# A minibinder for an HTH hxlR-type protein, mutation by mutation

Our target was an HTH hxlR-type domain-containing protein from Actinomycetes.

Target sequence: MDTDSQIVYAKDCPSRTVVSVLANKWSLYILGLLGQSDRPLRFTELRRHIEGVTQKSLTQALRNLERDGLVSRTVYPTIPPRVEYALTDLGHEAGALTTAIADWSRTNAARVQAARAAYDARTADGS

Starting minibinder: SKEFNALPEDDQAFFRKMIAEILVIIEFDNMRAAVVKRKRAKYKKRFDKMIANAATERVRRWLQKSKRDTMAELNEMIGILEVDEANQ

Computed backbone of the complex, before any changes:
């Protein structure tokens, strides 16, 4: 196996940051929404489209994405002031990955559910 | 803007303070609906005073739009915060 292509999940591994983004569902949803949008979105627009997210969770996920260079935040000094979020170029690359995961999940949901049901039936029998 | 620059100095100062306060509200991850409601009431009173004292119709219309847009933004934030607080 080519060692340059091998993923190592040590706790100080640089690729672990990317895995952490993909493991956080709010970050995945933000990347997806911003990637689908043809324009920057406001906080309330993101909140409206992400069912179940609180202001606290959304704010924290946006800060983490900005810190990781995946999301840009722009402040417009209008009345009232306006804060908009968009993907950076790096964010679009990450968003393409999250879109691929979402597409796979949607396409294969019935197969996963069937496998889960079969497993649950086997293990519920206890034999 | 042209209308903002036409305001008296103390009205311009109010807008600068309000903009800074709203930016803080947007960025706080522990914001409470009650805090935003108090700010909304304070801003509404000041907008109404400025509208009543506007020097020209152009400035009055700009102030009315600014009030409407600011109140709409704060109302939306309050709605979000109230949902969050109800689910605690």
């Amino acid at each position: 196996m080519d060692t340059d292509s091998q993923i190592v999940y040590a706790k100080d591994c640089p690729s672990r940051t990317v895995v952490s983004v993909l493991a956080n569902k709010w970050s995945l949803y933000i990347l997806g929404l911003l990637g689908q949008s043809d324009r920057p979105l406001r906080f309330t627009e993101l909140r409206r489209h992400i069912e179940g997210v609180t202001q606290k969770s959304l704010t924290q996920a946006l800060r983490n994405l900005e810190r990781d260079g995946l999301v840009s935040r722009t402040v417009y000094p209008t009345i009232p002031p306006r804060v908009e979020y968009a993907l950076t170029d790096l964010g679009h690359e990450a968003g393409a990955l999250t879109t691929a995961i979402a597409d796979w999940s949607r396409t294969n949901a019935a197969r996963v559910q069937a496998a889960r049901a079969a497993y649950d039936a086997r293990t519920a029998d206890g034999s | 803007s042209k209308e903002f620059n036409a305001l008296p100095e103390d009205d311009q100062a109010f807008f600068r303070k309000m903009i800074a306060e709203i930016l803080v509200i947007i960025e706080f991850d522990n914001m409470r609906a009650a805090v935003v409601k108090r700010k909304r009431a304070k801003y509404k009173k000041r907008f109404d005073k400025m509208i009543a004292n506007a020097a020209t119709e152009r400035v009055r219309r700009w102030l009315q739009k600014s009030k409407r847009d600011t109140m709409a933004e704060l109302n939306e934030m309050i709605g979000i915060l109230e949902v969050d607080e109800a689910n605690q």

Structures and outcomes alike were computed rather than measured, with each effect judged by comparing how predicted interfaces scored.

## The loop and the edge of helix 4

We begin with F28N, in the binder's loop after helix 2. The phenylalanine had made a hydrogen bond through its backbone to the target's Q55.

The modelled interface held level, and the starting design remained the running best. Asparagine made the same bond. A backbone contact can survive a change of side chain, and the aromatic ring had apparently added little.

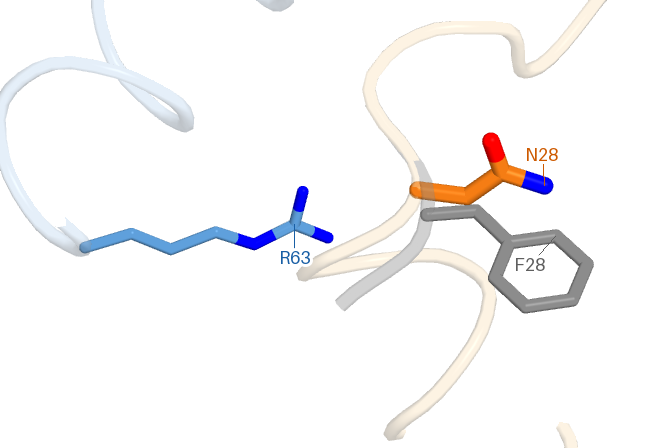
Binder mutation F28N beside target R63, with the old side chain gray, the new one orange and the target residue blue. Dashes in these pictures mark polar contacts in a single prediction; the text follows the consensus of the predictions, so the two can differ.

Round two brought R68K, on binder helix 4, where the arginine had no lasting contact with the target.

By the score there was little to choose between them, so R68 stayed. Lysine found no steady partner either. This was one positive charge for another outside the contact surface, which probably explains the indifference.

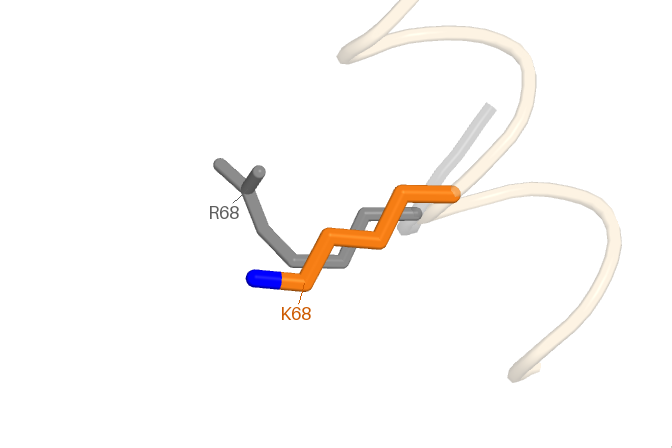
Binder mutation R68K, with no target residue near enough to be drawn.

## Helix 2 and the surface around target P81

In round three the mutation was I19A. This isoleucine, on binder helix 2, had rested against I79 and P81 in a proline-rich loop of the target.

The modelled interface neither improved nor deteriorated, and the mutation was left behind. Alanine still reached P81 but fell short of I79. That contact seemed dispensable, perhaps because binder F15 and W62 also lay against I79.

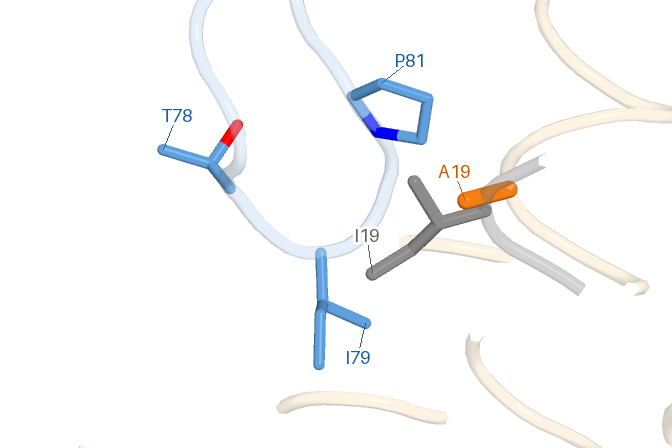
Binder mutation I19A with target T78, I79 and P81.

Round four took us one turn along the helix, to L23I. The leucine had been nestled against target V75 and P81.

Here the modelled interface improved, and the variant became the running best. Isoleucine touched the same two residues, while binder I19 picked up a contact with target P77. Notice that leucine and isoleucine have the same atoms, with isoleucine branching closer to the backbone. The gain therefore probably came from shape, with the helix settling more snugly against this nonpolar patch.

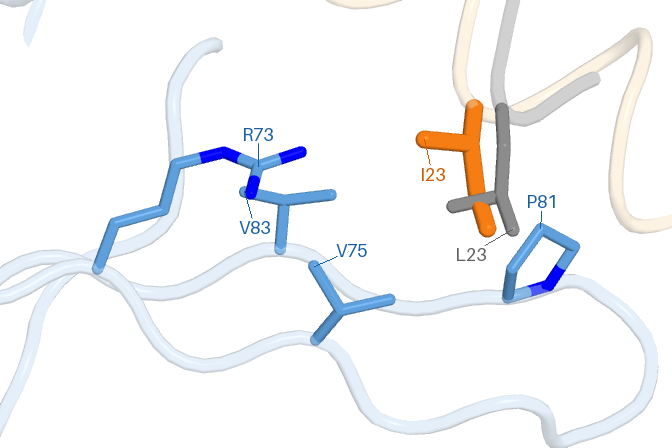
Binder mutation L23I among target R73, V75, P81 and V83.

## Contacts with target P80, P81 and Q55

Round five paired two mutations on binder helix 4, D69M and L81Q. The aspartate had lain against target P80, and the leucine against target Q55.

The pair was far inferior by the score and was dropped. The binder could no longer be placed reliably on the target, which left us no new contacts to interpret. One mutation removed a charge and the other made a nonpolar side chain polar, and either or both could have been responsible.

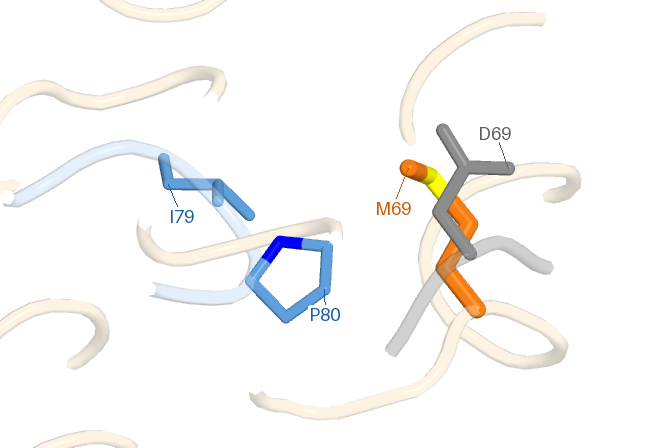
Binder mutation D69M near target I79 and P80, with the variant laid onto the earlier design's pose.

Next came E73W, in round six. The binder's glutamate had formed a salt bridge with target R42 and leaned on target P80.

The result was essentially a tie, so E73 remained. Tryptophan kept the P80 contact without the salt bridge. Elsewhere, binder D29 gained target Q60 and binder M77 gained target F43, while binder I19 lost target P77 and I79, and binder I25 lost its backbone bond to target Q55. Those gains and losses may simply have cancelled.

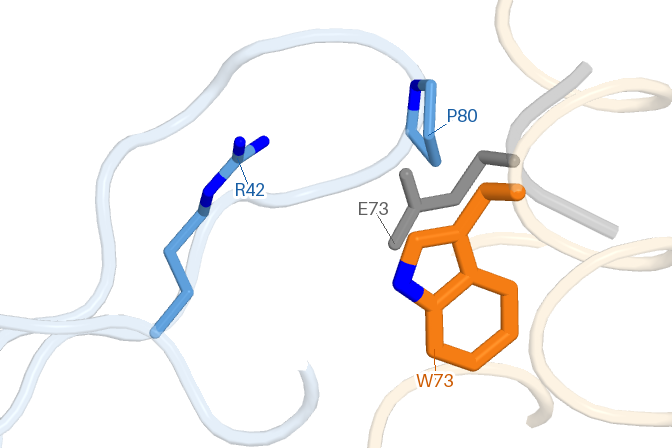
Binder mutation E73W with target R42 and P80.

Round seven returned to helix 2 with I19H. By now the binder's isoleucine touched target P77, I79 and P81.

This variant scored on a par with the running best and was not kept. Histidine held on to P81 alone, and binder I26 lost touch with target V83. Taken with the alanine result, this suggested that position 19 did not need its broad nonpolar contact.

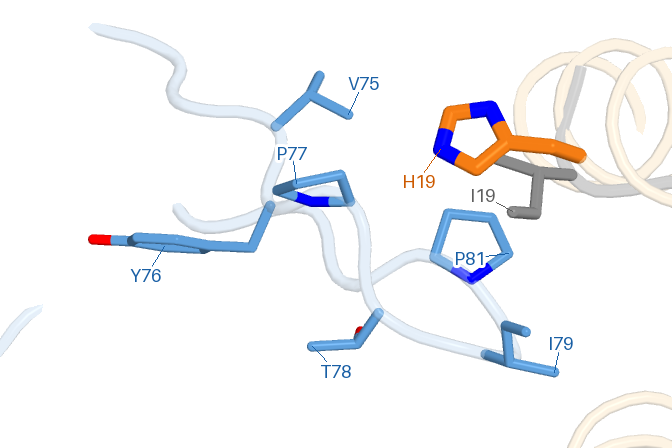
Binder mutation I19H beside target V75, Y76, P77, T78, I79 and P81.

## The end of helix 2, its loop and the reach to target R47

Round eight combined F28D in the binder's loop with V83E on its helix 4. F28 had its backbone bond to target Q55, and the binder's V83 only grazed target R47.

Together they proved superior by the score, and both were carried forward. D28 merely brushed target Q55 and T59, but E83 formed a salt bridge with R47. Added negative charge plausibly suited this arginine-rich face of the target. The bridge makes a tempting explanation, but neither mutation was tried alone, so we cannot divide the credit.

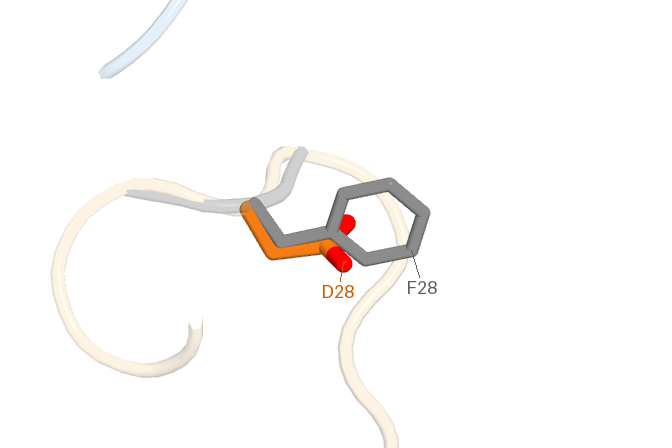
Binder mutation F28D, with no target residue close enough to appear.

In round nine, I23W arrived with D69M. Binder I23 had been seated against target V75 and P81, while binder D69 only skimmed target I79 and P80.

The modelled interface deteriorated sharply, and neither mutation was kept. No trustworthy arrangement of the two chains emerged. Tryptophan may have been too bulky for a site that accommodated leucine and isoleucine. Remember, though, that D69M was also present in round five, so it remained a suspect too.

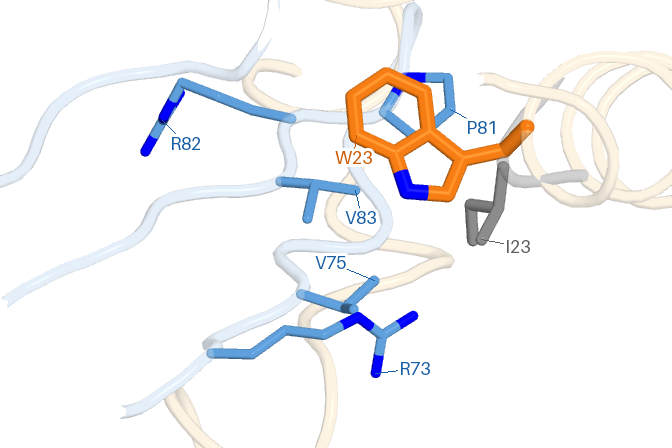
Binder mutation I23W, overlaid on the earlier design's pose, with target R73, V75, P81, R82 and V83.

Round ten was D29P, in the binder's loop. The aspartate had touched target K56 and T59, hydrogen-bonded to Q60 and formed a salt bridge with R63.

The modelled interface improved, giving a new running best. Proline kept the K56 and T59 contacts and gave up both polar interactions. The backbone bond from binder E27 moved from target R63 to T59, and binder E83 lost its bridge to target R47. How could fewer salt bridges go with a better score? Proline restricts the backbone, so it may have held the loop in a shape that fitted the target, although the contacts alone did not establish that.

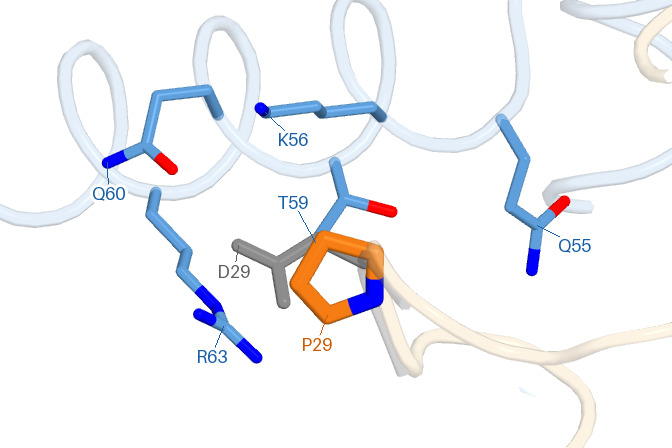
Binder mutation D29P with target Q55, K56, T59, Q60 and R63.

## Acidic side chains facing the target's arginines

Round eleven joined I25M with E76Q. Binder I25 had bonded through its backbone to target Q55, and binder E76 had touched target T44 while forming a salt bridge with R48.

The score hardly moved, and the running best stood. Methionine preserved the backbone bond, and glutamine lay against T44 and R48 without the charge pairing. Being similar in shape to glutamate, it may have supplied much of what the site needed.

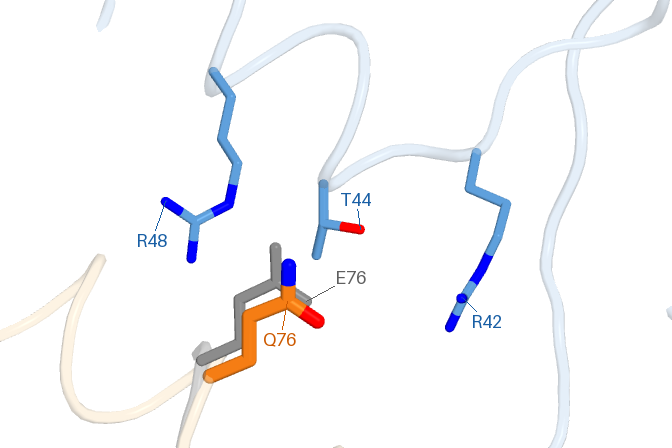
Binder mutation E76Q with target R42, T44 and R48.

Round twelve removed a side chain altogether, with E27G. This binder glutamate had rested on target R73 in a salt bridge, hydrogen-bonded to Y85 and made a backbone bond to T59.

The modelled interface came out about even, and E27 was retained. Glycine offered only a backbone bond to target R63. Around it, binder P29 reached R63, binder E76 hydrogen-bonded to target T44, and binder M77 met target F43. Meanwhile binder I25 and I26 lost their backbone bonds to target Q55, and I26 parted from F43. The rearrangement may have compensated for the missing side chain.

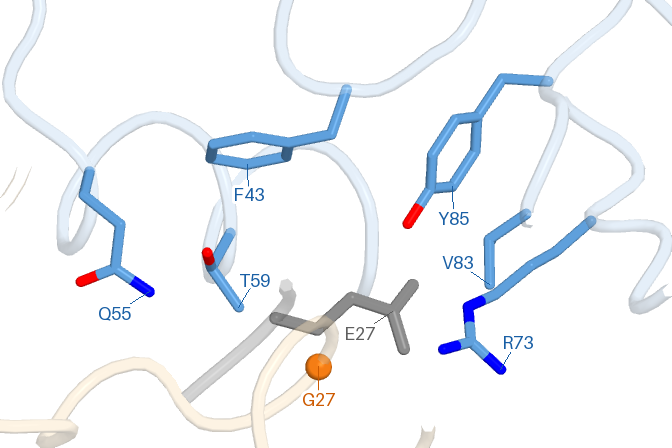
Binder mutation E27G among target F43, Q55, T59, R73, V83 and Y85.

With E83D, round thirteen shortened a binder acid that by then had only a glancing contact with target R47.

It made no appreciable difference to the score, so E83 stayed. Aspartate had no persistent partner on the target, and presumably there had been little to lose.

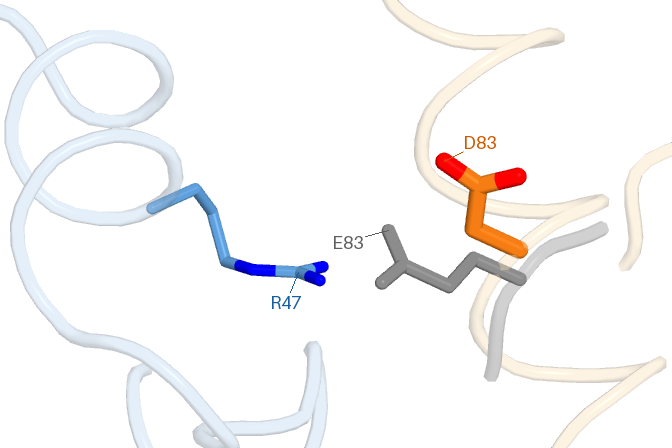
Binder mutation E83D beside target R47.

## Along the face of helix 4

Round fourteen exchanged aromatic residues, through W62Y. The binder's tryptophan had lain against target I79.

The two versions were comparable by the score, and W62 remained. The smaller tyrosine scarcely reached I79, which suggested that close packing from this position was not essential.

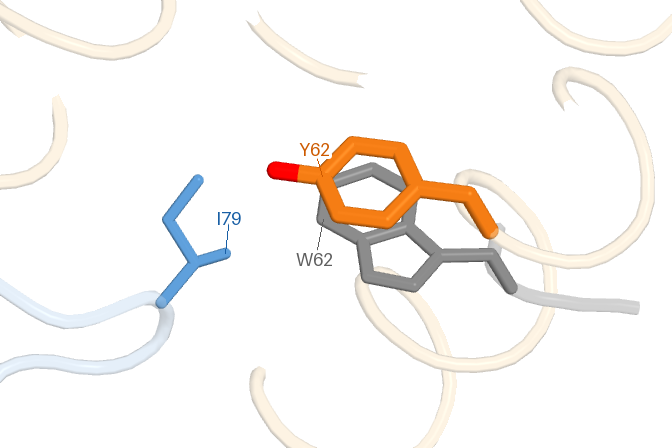
Binder mutation W62Y with target I79.

Round fifteen put D69L together with L81F. Binder D69 had been in contact with target P80, and binder L81 with target Q55.

The modelled interface held steady, and the pair was not adopted. Each new side chain kept its predecessor's partner. Binder E27 gained target F43, while binder I25 lost its backbone bond to Q55 and binder E76 left target T44. Compare this with round five: the charge at position 69 could evidently go, at least in this pairing. The earlier trouble might have involved methionine specifically, or the mutations that accompanied it.

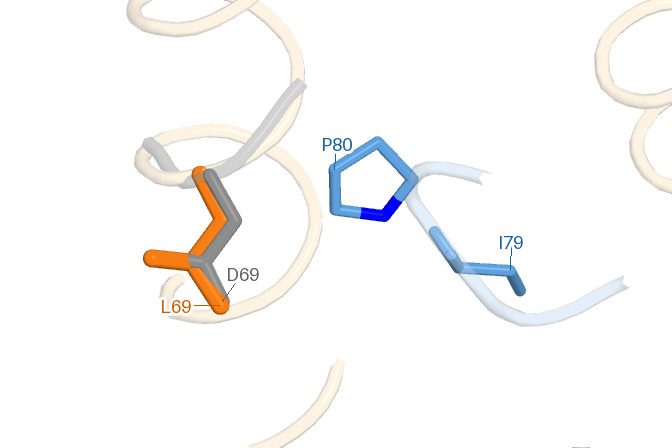
Binder mutation D69L near target I79 and P80.

Round sixteen introduced I80F, where the binder's isoleucine had sat against target T44 and R47.

This variant was superior by the score and took over as the running best. Phenylalanine kept both contacts and extended to target R48. An aromatic ring can lie along an arginine's carbon chain or against its flat, charged tip, so the larger side chain probably covered this patch more fully.

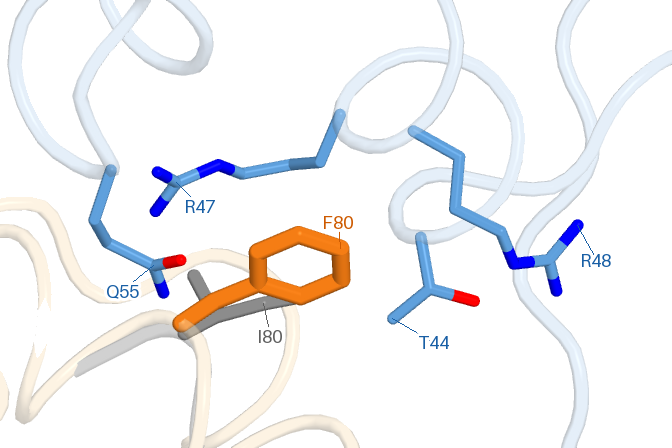
Binder mutation I80F with target T44, R47, R48 and Q55.

In round seventeen, E73L replaced the binder glutamate that paired with target R42 and touched P80.

The score stayed much as it was, and so did the running best. Leucine retained only P80, while binder F4 reached target I79 and binder F80 made a backbone bond to target R47. As with tryptophan, the salt bridge appeared replaceable when the proline stayed covered and contacts formed elsewhere.

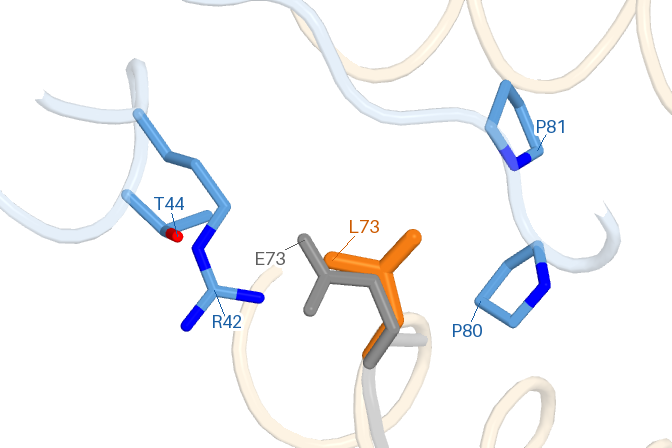
Binder mutation E73L with target R42, T44, P80 and P81.

Round eighteen, D69E, lengthened the binder acid resting against target P80.

The modelled interface showed no real change in score, and D69 was kept. Glutamate still touched P80; binder F4 gained target I79, and binder E73 lost P80. With the charge preserved, this looked like an even trade.

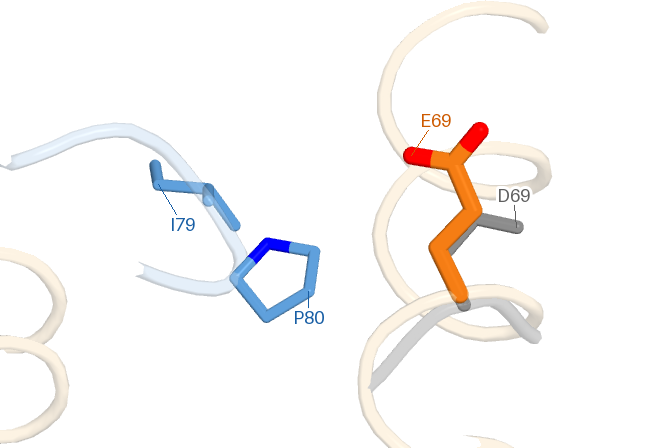
Binder mutation D69E beside target I79 and P80.

## The interface as a whole

The overall best was the design from round sixteen, carrying L23I, F28D, D29P, I80F and V83E. It was far superior to the start by the score, and its interface was predicted with confidence.

Its sequence: SKEFNALPEDDQAFFRKMIAEIIVIIEDPNMRAAVVKRKRAKYKKRFDKMIANAATERVRRWLQKSKRDTMAELNEMIGFLEEDEANQ

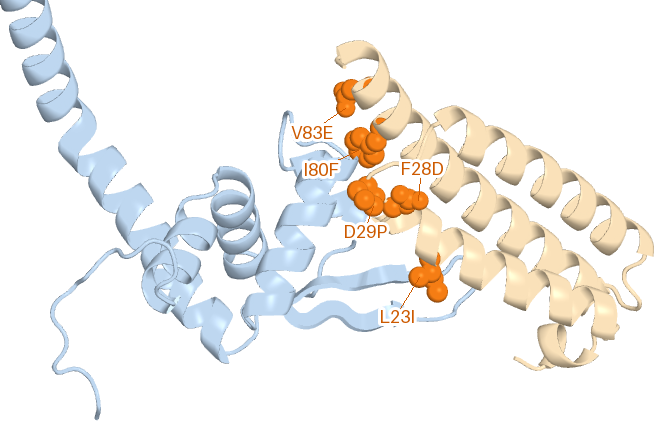
The whole final complex, with the target pale blue, the binder pale orange and the side chains that differ from the start as orange spheres.

So what did this target want from a binder? On helix 2, the predictions favored a nonpolar face, with binder F15, I19, I22 and I23 covering the target from V75 to P81, and binder I26 meeting target F43 and V83. Isoleucine was preferred to leucine at position 23, whereas position 19 tolerated alanine and histidine. Binder residues 25 to 28 offered backbone bonds to target Q55 and T59, and proline was favored just beyond them, at 29.

On helix 4, the predictions favored phenylalanine at binder position 80, against target T44, R47 and R48. Acids at binder positions 28 and 83 helped as a pair. Binder E27, E73 and E76 bridged to target R73, R42 and R48 respectively, though each bridge could be given up at little cost. Binder E83 and the untested D84 both met target R47.

The combinations to avoid were D69M with L81Q and D69M with I23W. With the blame unresolved, a cautious reading of the predictions favored no methionine at binder position 69, a nonpolar side chain at 81, and a compact, branched one at 23.